Shaping a nanobody against a peptidyl-prolyl cis-trans isomerase

The starting design is a 113-residue nanobody that rests its CDR1 loop in a largely hydrophobic hollow, with CDR2 and CDR3 at the edges. Its target is a peptidyl-prolyl cis-trans isomerase from the Bacteroidota/Chlorobiota group. All structures and outcomes here are computed predictions, plausible but unverified by experiment.

Target sequence: MKKLTLFLLFATFVLIACRTSKVEKEEKWITTPSGLQFRDIIEGKGEMPKPRQKVTINFIMKLEDGTVIEDTYKSGIPMSFVLGNKDAIEGLEEGVATMRVGGRRVLMVPPELGFGGHSYRGIPPNSKLIIEVELMKIE

Starting design: QVQLQESGGGLVQAGGSLRLSCAASGNIFLALLLGWYRQAPGKEREFVAAIRYDGSTNYADSVKGRFTISRDNAKNTVYLQMNSLKPEDTAVYYCASGKGLYWGQGTQVTVSS

Structure prediction before any mutation:
Amino acid sequence: MKKLTLFLLFATFVLIACRTSKVEKEEKWITTPSGLQFRDIIEGKGEMPKPRQKVTINFIMKLEDGTVIEDTYKSGIPMSFVLGNKDAIEGLEEGVATMRVGGRRVLMVPPELGFGGHSYRGIPPNSKLIIEVELMKIE
Amino acid sequence: QVQLQESGGGLVQAGGSLRLSCAASGNIFLALLLGWYRQAPGKEREFVAAIRYDGSTNYADSVKGRFTISRDNAKNTVYLQMNSLKPEDTAVYYCASGKGLYWGQGTQVTVSS
Repeated sequence: MKKLTLFLLFATFVLIACRTSKVEKEEKWITTPSGLQFRDIIEGKGEMPKPRQKVTINFIMKLEDGTVIEDTYKSGIPMSFVLGNKDAIEGLEEGVATMRVGGRRVLMVPPELGFGGHSYRGIPPNSKLIIEVELMKIE
Repeated sequence: QVQLQESGGGLVQAGGSLRLSCAASGNIFLALLLGWYRQAPGKEREFVAAIRYDGSTNYADSVKGRFTISRDNAKNTVYLQMNSLKPEDTAVYYCASGKGLYWGQGTQVTVSS
């Protein structure tokens, strides 16, 4: 009985250590000079966009309290826009500009890189935005 | 993808008024800048007016003082109030997202002398 109990405890520790080692990933947040913060979920293997190229993304945008403002996966309609045309907020344009196709990234967008002091479509003034973005293609 | 649906075009006598509407649908970013362009027969499409989500506006010189652009962010709709219409304002008017990234189908405005 004592030897079987010790063996079971040893096997349990090994399984826990393996699972922890396999599941743990270092998450690295990067803060850019603009104050944008981002963290890659998946690094893309494809091309990086150039200025004036048309990009297509999926995204989920939330407020800090978890309120979902927009979710293109649920709508089934990805967003396409031209980098450098101010078609999107500054934080999203900056965040996408250094992605590669197939990448997924979380952006923490300070208000000055978002909608600033203006309210818009359910976003209060001076809101930080949390945007998960996937770069689908470049044209 | 943005869907833009214009309405309010028609026939009006010179000196009259029309109000155009454009209902925009799509994601939150593609309606940040909405505007109107127009194209007369045999001419290139030209800028008329634009409005940003924050209410700031820009007008072509040819329409300043006569046309007013406005928006209702709750309805995601932009309006063009056209006063003191001239025969030279006769054109197909197009709603646009961004700097012409997406276009509506257009609505005809005809100003008779």

Numbering is sequential along each chain and follows no antibody scheme. Binder Phe29 fills a pocket that includes target Phe59, Met61, Ile89 and Leu92, while binder Ile28 lies alongside, its backbone hydrogen-bonded to target Glu70 and Tyr120. Each variant is made from, and compared with, the working design, meaning the best binder so far.

The first variant combines p.Phe29Thr and p.Ala31Ile in CDR1. Phe29 occupies the pocket, and Ala31 grazes target Tyr120. The pair is worth a look, because it impairs predicted binding. Thr29 reaches only target Ile89, and Ile31 meets target Arg121. Lost pocket packing may contribute, but the two effects cannot be separated.

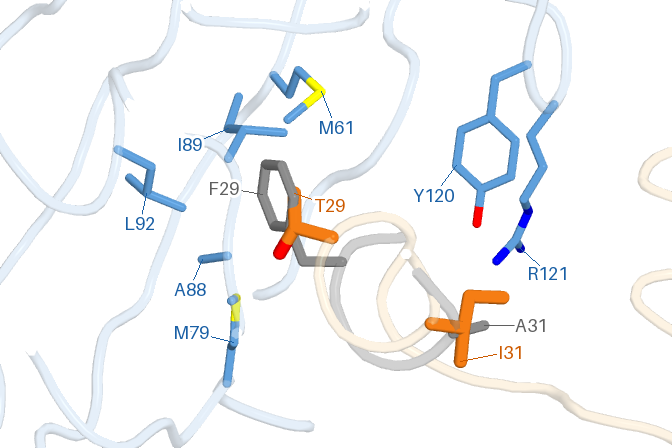
Changes p.Phe29Thr and p.Ala31Ile, with old side chains gray, new ones orange, and target residues including Ile89 and Arg121 blue. Dashes in these pictures mark polar contacts in a single prediction; the description keeps to bonds found in a majority of the models.

Next, p.Phe29Thr comes with p.Tyr53Phe in CDR2, where the tyrosine lies against target Phe115, His118 and Tyr120. For predicted binding, the pair is inconsequential. Thr29 touches only target Met79, but Phe53 keeps all three ring partners and binder Asn27 gains hydrogen bonds to target Glu70 and Ile77, which may offset the emptier pocket.

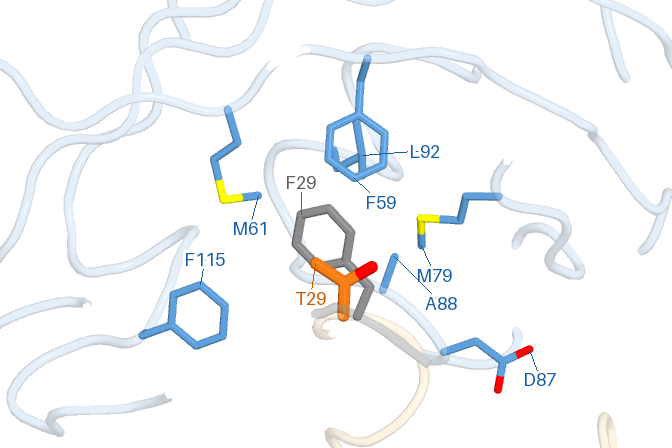
Change p.Phe29Thr among target Phe59, Met61 and Met79.

Now consider p.Asn27Tyr in CDR1 and p.Asp54Asn in CDR2. Asn27 touches target Phe59, Glu70 and Met79, and Asp54 touches target His118. Here is the call: predicted binding is sharply down. No reliable placement emerges, so contacts cannot explain the loss, though a bulky ring may fit poorly at position 27.

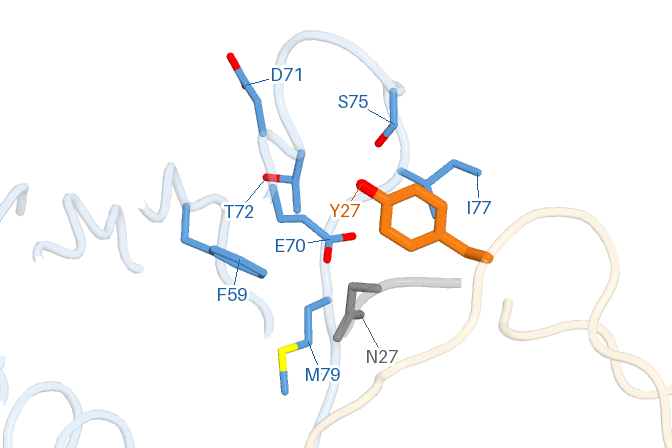
Change p.Asn27Tyr, laid onto the earlier design's pose, near target Phe59, Glu70 and Met79.

The change p.Ile28Val shortens a side chain whose target neighbours include Met61, Phe115 and Ile123, while p.Leu101Phe enlarges a CDR3 residue on target Phe81. With both, the modelled association seems to deteriorate. Val28 keeps its backbone bonds and gains target Phe59 but loses Phe115 and Ile123, and Phe101 moves to target Val82. Either site may fit less snugly.

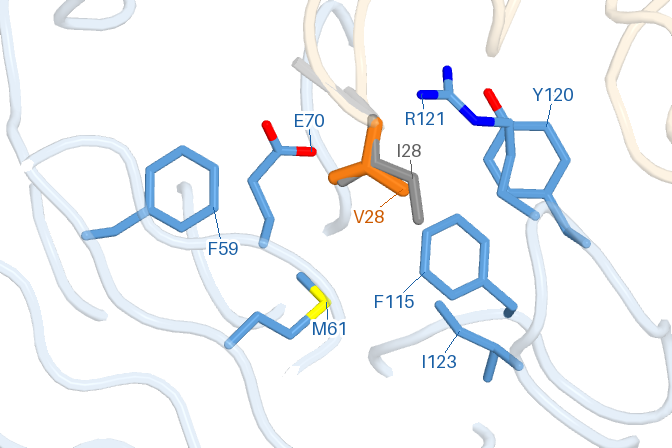
Change p.Ile28Val beside target Met61, Phe115 and Ile123.

The changes p.Phe29Lys and p.Tyr53Leu replace the pocket ring and the ring beside target His118. They deserve a look, because they severely impair predicted binding. The complex has no dependable geometry. Burying a charge among hydrophobic groups is a plausible cost, as is losing the CDR2 ring.

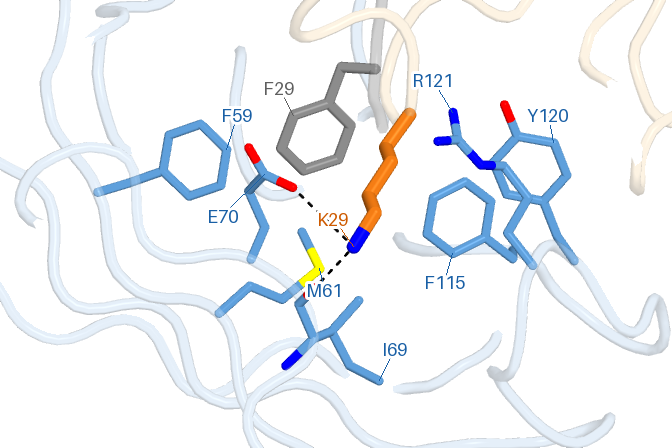
Change p.Phe29Lys with target Phe59, Met61 and Phe115.

Take p.Leu32Tyr in CDR1 with p.Gly98Tyr in CDR3. Leu32 rests on target Ala88, Phe115 and Tyr120, and Gly98 skims target Asp87. For computed binding, these changes make little difference. Tyr32 trades target Tyr120 for Asp87 and Ile89, while Tyr98 hardly engages, so the added bulk seems mostly to redistribute contact.

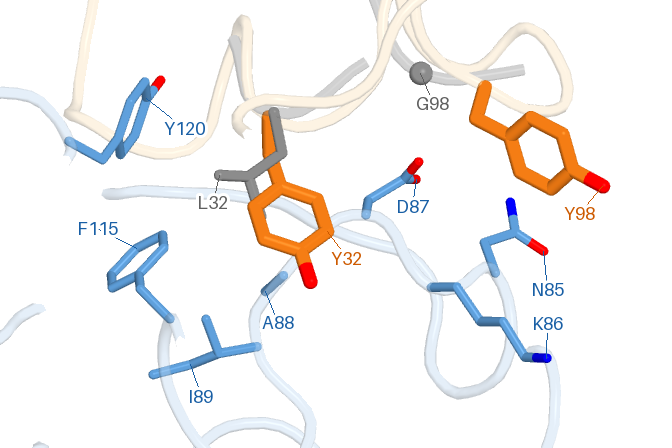
Changes p.Leu32Tyr and p.Gly98Tyr near target Asn85, Asp87 and Ile89.

Another variant joins p.Leu30Ile, at a CDR1 residue touching target Met79, to p.Gly98Lys, near target Asp87. The call is that predicted binding is flat. Lys98 hydrogen-bonds to the backbone of target Ser80, but Ile30 leaves Met79. The gain and loss may cancel.

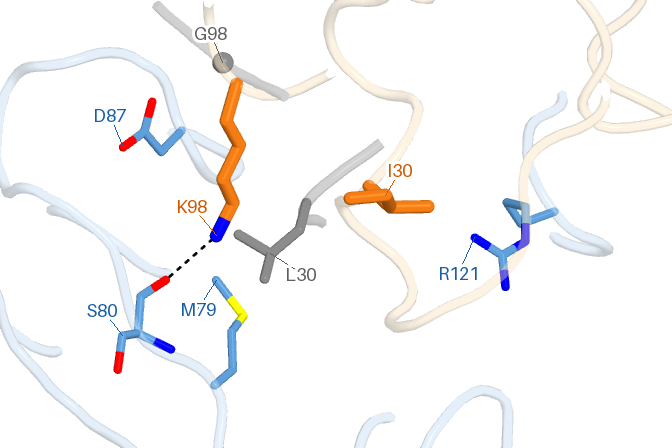
Changes p.Gly98Lys and p.Leu30Ile near target Met79, Ser80 and Asp87.

The changes p.Leu32Val and p.Tyr53Phe alter two residues that both touch target Phe115 and Tyr120. With them, the modelled association seems to improve, and this becomes the working design. Val32 packs against target Asp87, Ala88 and Phe115 and makes a backbone hydrogen bond to Tyr120. Phe53 keeps its partners, and binder Arg52 bonds to the backbone of target Lys86. The smaller valine may let the loops settle closer, although neither change is tested alone.

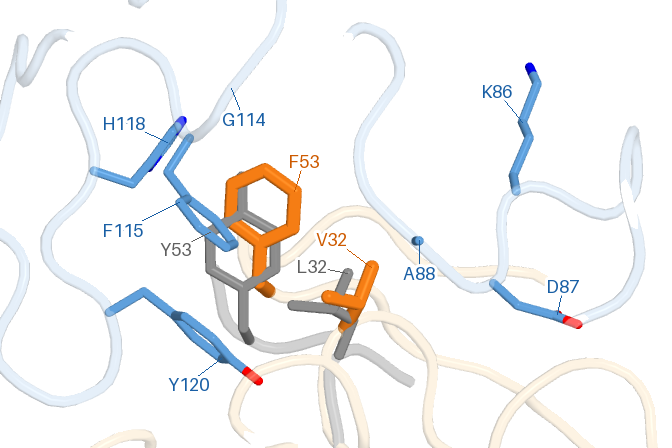
Changes p.Leu32Val and p.Tyr53Phe against target Asp87, Phe115, His118 and Tyr120.

From there, p.Phe53Val removes the ring touching target Phe115, His118 and Tyr120, and p.Leu101Ile reshapes the residue on target Phe81. The pair merits attention, because it greatly impairs predicted binding. Val53 loses His118, while Ile101 adds target Ser80 and Val82. Valine is probably too short to stand in for the ring.

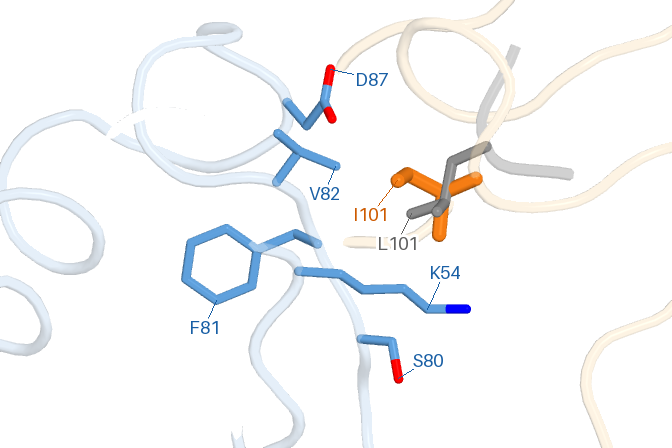
Change p.Leu101Ile beside target Ser80, Phe81 and Val82.

Next, p.Phe29Trp enlarges the pocket residue, and p.Asp54Gln removes the charge beside target His118. For expected binding, this is very harmful. Trp29 gains target Ile131 and loses Ala88, and Gln54 still touches His118. Such similar contacts leave the drop unexplained; crowding and the missing charge are both candidates.

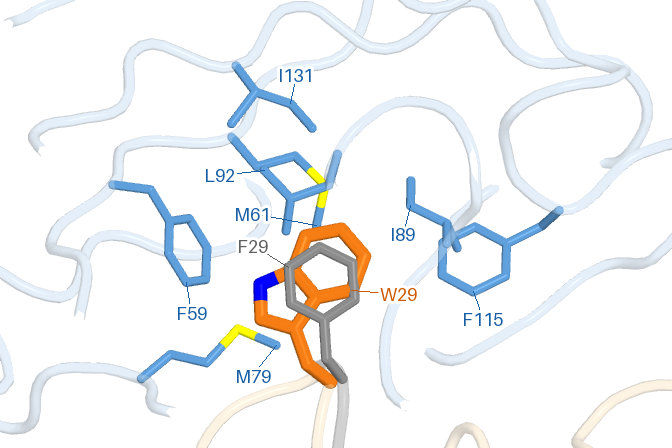
Change p.Phe29Trp among target Phe59, Leu92 and Ile131.

In p.Phe29Met with p.Val32Gly, the pocket ring changes along with the valine on target Asp87, Ala88 and Phe115. Here the call is that predicted binding is far down. Met29 loses target Ala88 and Phe115, Gly32 scarcely reaches Asp87, and binder Arg52 loses its hydrogen bond. Less packing and a more flexible loop are likely costs.

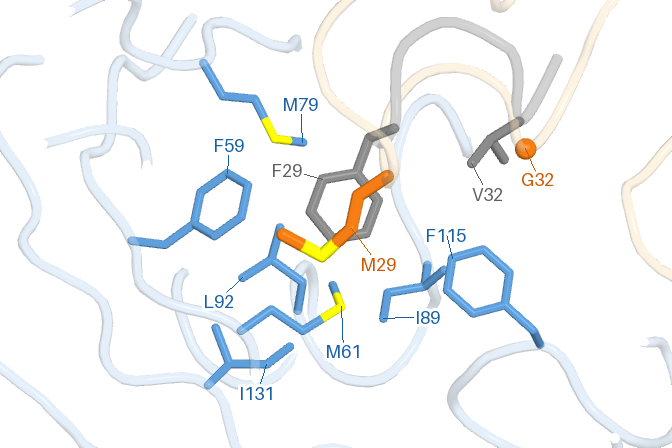
Changes p.Phe29Met and p.Val32Gly with target Phe59, Ile89 and Phe115.

The CDR1 changes p.Leu30Asn and p.Leu33Tyr replace leucines that only brush the target, the first at Tyr120 and Arg121, the second from Asn85 to Asp87. With these, the modelled association seems to hold. Asn30 finds no lasting partner and Tyr33 grazes target Lys86, suggesting that neither side chain matters much in this pose. The working design stays.

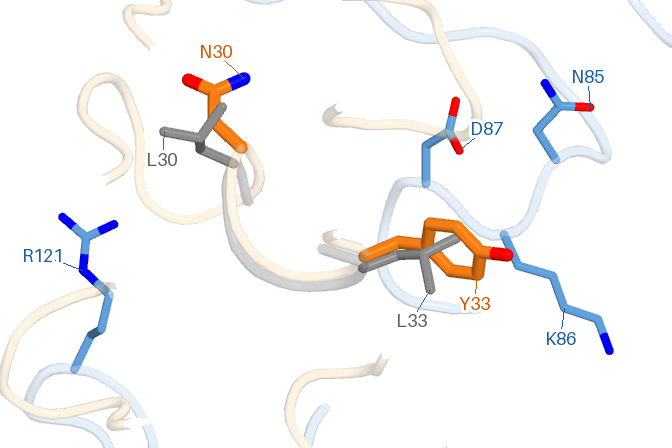
Changes p.Leu33Tyr and p.Leu30Asn near target Lys86, Asp87 and Arg121.

Now take p.Ile28Ser with p.Ala31Ile. In the working design, Ile28 lies among target Phe59, Met61, Ile69, Glu70, Tyr120 and Arg121, and Ala31 touches and hydrogen-bonds to Tyr120. For predicted binding, the pair is beneficial, and both changes are carried forward.

The pose shifts. Ser28 hydrogen-bonds to target Glu70 and Arg121, and Ile31 covers target Met79 and Ala88. Binder Phe29 moves into the site Ile28 has vacated, while binder Leu30 enters the pocket and pairs its backbone with target Ile89. The loop has in effect slid by one residue, which probably puts more of its hydrophobic side chains to use. Since p.Ala31Ile also appears in a losing variant, any benefit from it may depend on its neighbours.

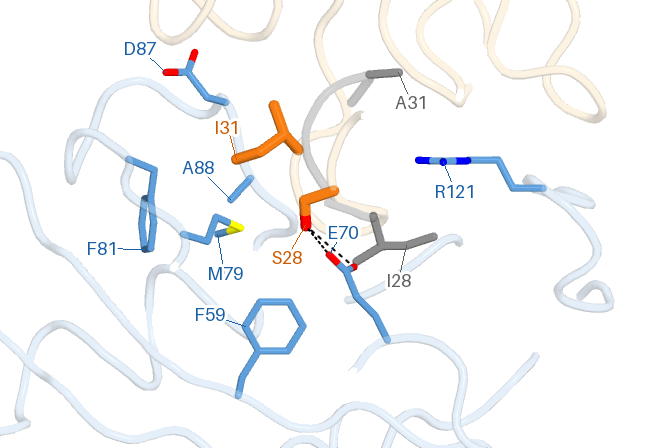
Changes p.Ile28Ser and p.Ala31Ile with target Glu70, Met79, Ala88 and Arg121.

In this arrangement, p.Phe29Lys replaces a ring among target Met61, Ile69, Glu70, Tyr120, Arg121 and Ile123, and p.Leu30Phe replaces the new pocket residue. The pair is worth examining, because it strongly impairs predicted binding. Phe30 keeps the leucine's contacts, but Lys29 loses packing and sits close to the positive target Arg121. Repulsion is a likely cost, though crowding by Phe30 is not excluded.

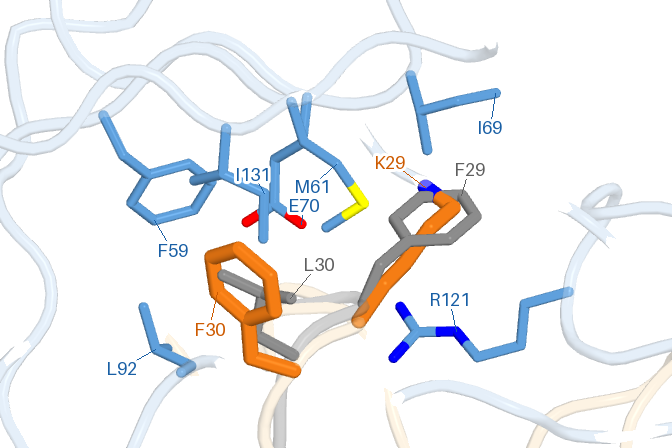
Changes p.Leu30Phe and p.Phe29Lys among target Phe59, Ile69, Leu92 and Arg121.

The changes p.Phe29Gln and p.Val32Asn put polar amides in place of that same ring and of the valine on target Ala88 and Phe115. For computed binding, they are very harmful. No trustworthy pose results, so it is only an inference that amides suit these hydrophobic surfaces poorly.

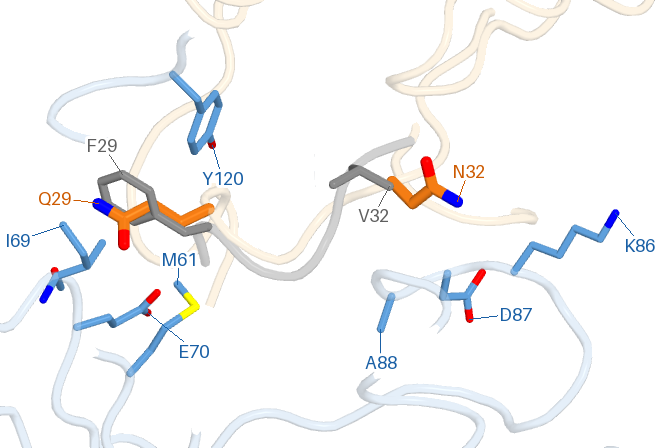
Changes p.Phe29Gln and p.Val32Asn with target Met61, Ile69, Asp87 and Ala88.

Next, p.Ser28Lys replaces the serine bonded to target Glu70, and p.Phe53Tyr restores the hydroxyl on the ring beside target His118. Here is the call: predicted binding is down. Lys28 reaches target Phe59, Thr72 and the Ile77 backbone but gives up Glu70, while Tyr53 adds a bond to the backbone of target Gly114. The lost serine bond, and reduced packing by binder Phe29 and Ile31, may outweigh these gains.

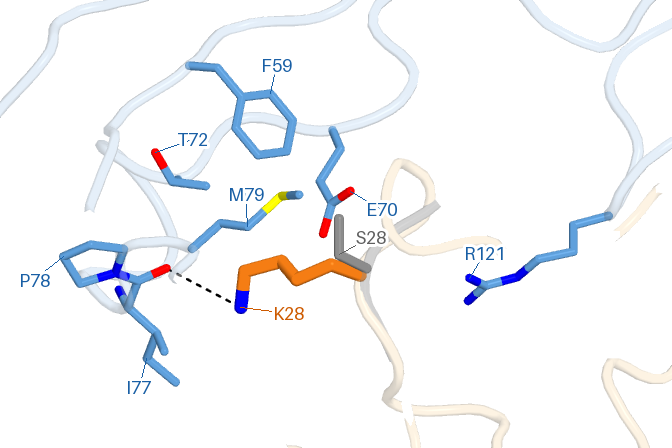
Change p.Ser28Lys near target Glu70, Thr72 and Ile77.

Consider p.Asp54Leu, beside target His118, with p.Tyr102Gln, at a CDR3 residue hydrogen-bonded to the backbone of target Ser80. With them, the modelled association seems to deteriorate. Leu54 still touches His118, but Gln102 has no stable contact. The missing bond or the missing charge could be responsible.

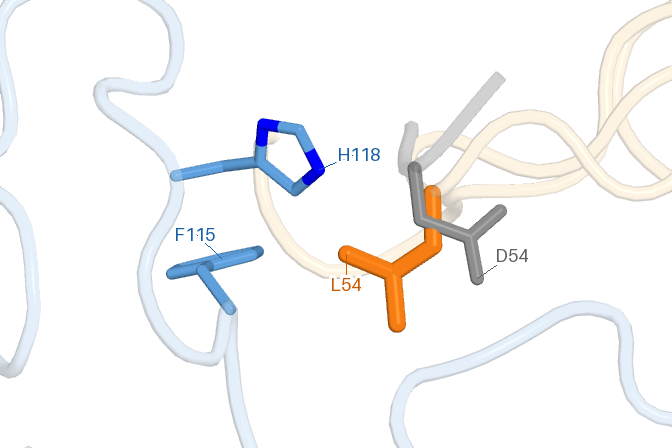
Change p.Asp54Leu beside target Phe115 and His118.

The changes p.Ser28Ile and p.Asp54Ala replace the polar partners of target Glu70 and His118. They are worth a look, because they greatly impair predicted binding. Ile28 reclaims its old site by target Met61 and Tyr120, the pose shifts, and Ala54 hardly reaches His118. The loop appears to slip back toward its earlier arrangement, though losing the aspartate may also matter.

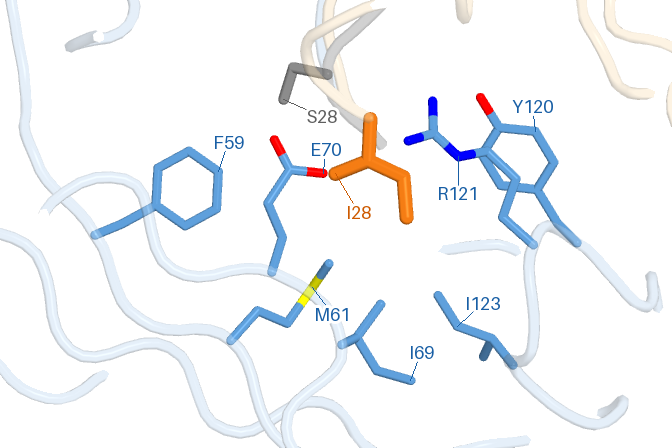
Change p.Ser28Ile among target Met61, Glu70, Tyr120 and Arg121.

The best design overall carries p.Ile28Ser, p.Ala31Ile, p.Leu32Val and p.Tyr53Phe. Its predicted binding is far better than that of the starting design, and its interface is modelled with confidence.

Final design: QVQLQESGGGLVQAGGSLRLSCAASGNSFLIVLLGWYRQAPGKEREFVAAIRFDGSTNYADSVKGRFTISRDNAKNTVYLQMNSLKPEDTAVYYCASGKGLYWGQGTQVTVSS

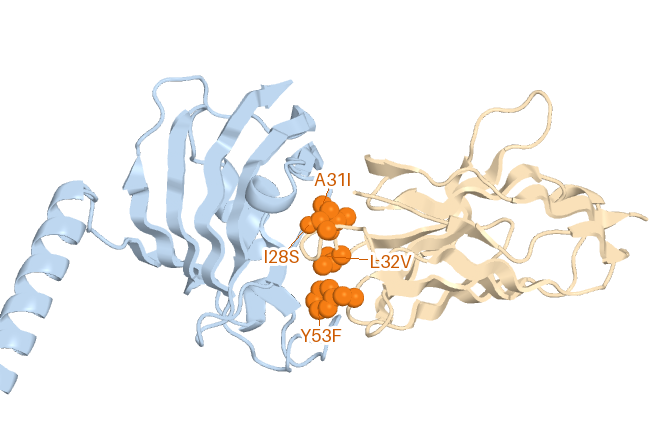
The final complex, with the target pale blue, the binder pale orange, and side chains that differ from the start as orange spheres.

The predictions favor a binder whose CDR1 carries the interface. They favor a small polar residue at 28 to bond with target Glu70, phenylalanine at 29 against target Met61, Ile69 and Tyr120, and leucine at 30 in the hydrophobic pocket. Branched hydrophobic residues at 31 and 32 cover target Met79, Ala88 and Phe115, while backbone hydrogen bonds to target Asp87, Ile89 and Arg121 hold the loop. At the edges, the favored design keeps an aromatic ring at 53 and aspartate at 54 beside target His118, and tyrosine at 102 reaching target Ser80.

Because the changes come in pairs, the warnings are tentative. The predictions disfavor lysine, glutamine, methionine or tryptophan at binder position 29, a bulky ring at 27, glycine or asparagine at 32, a nonaromatic residue at 53, loss of the aspartate at 54 and, once the loop has shifted, a large side chain at 28.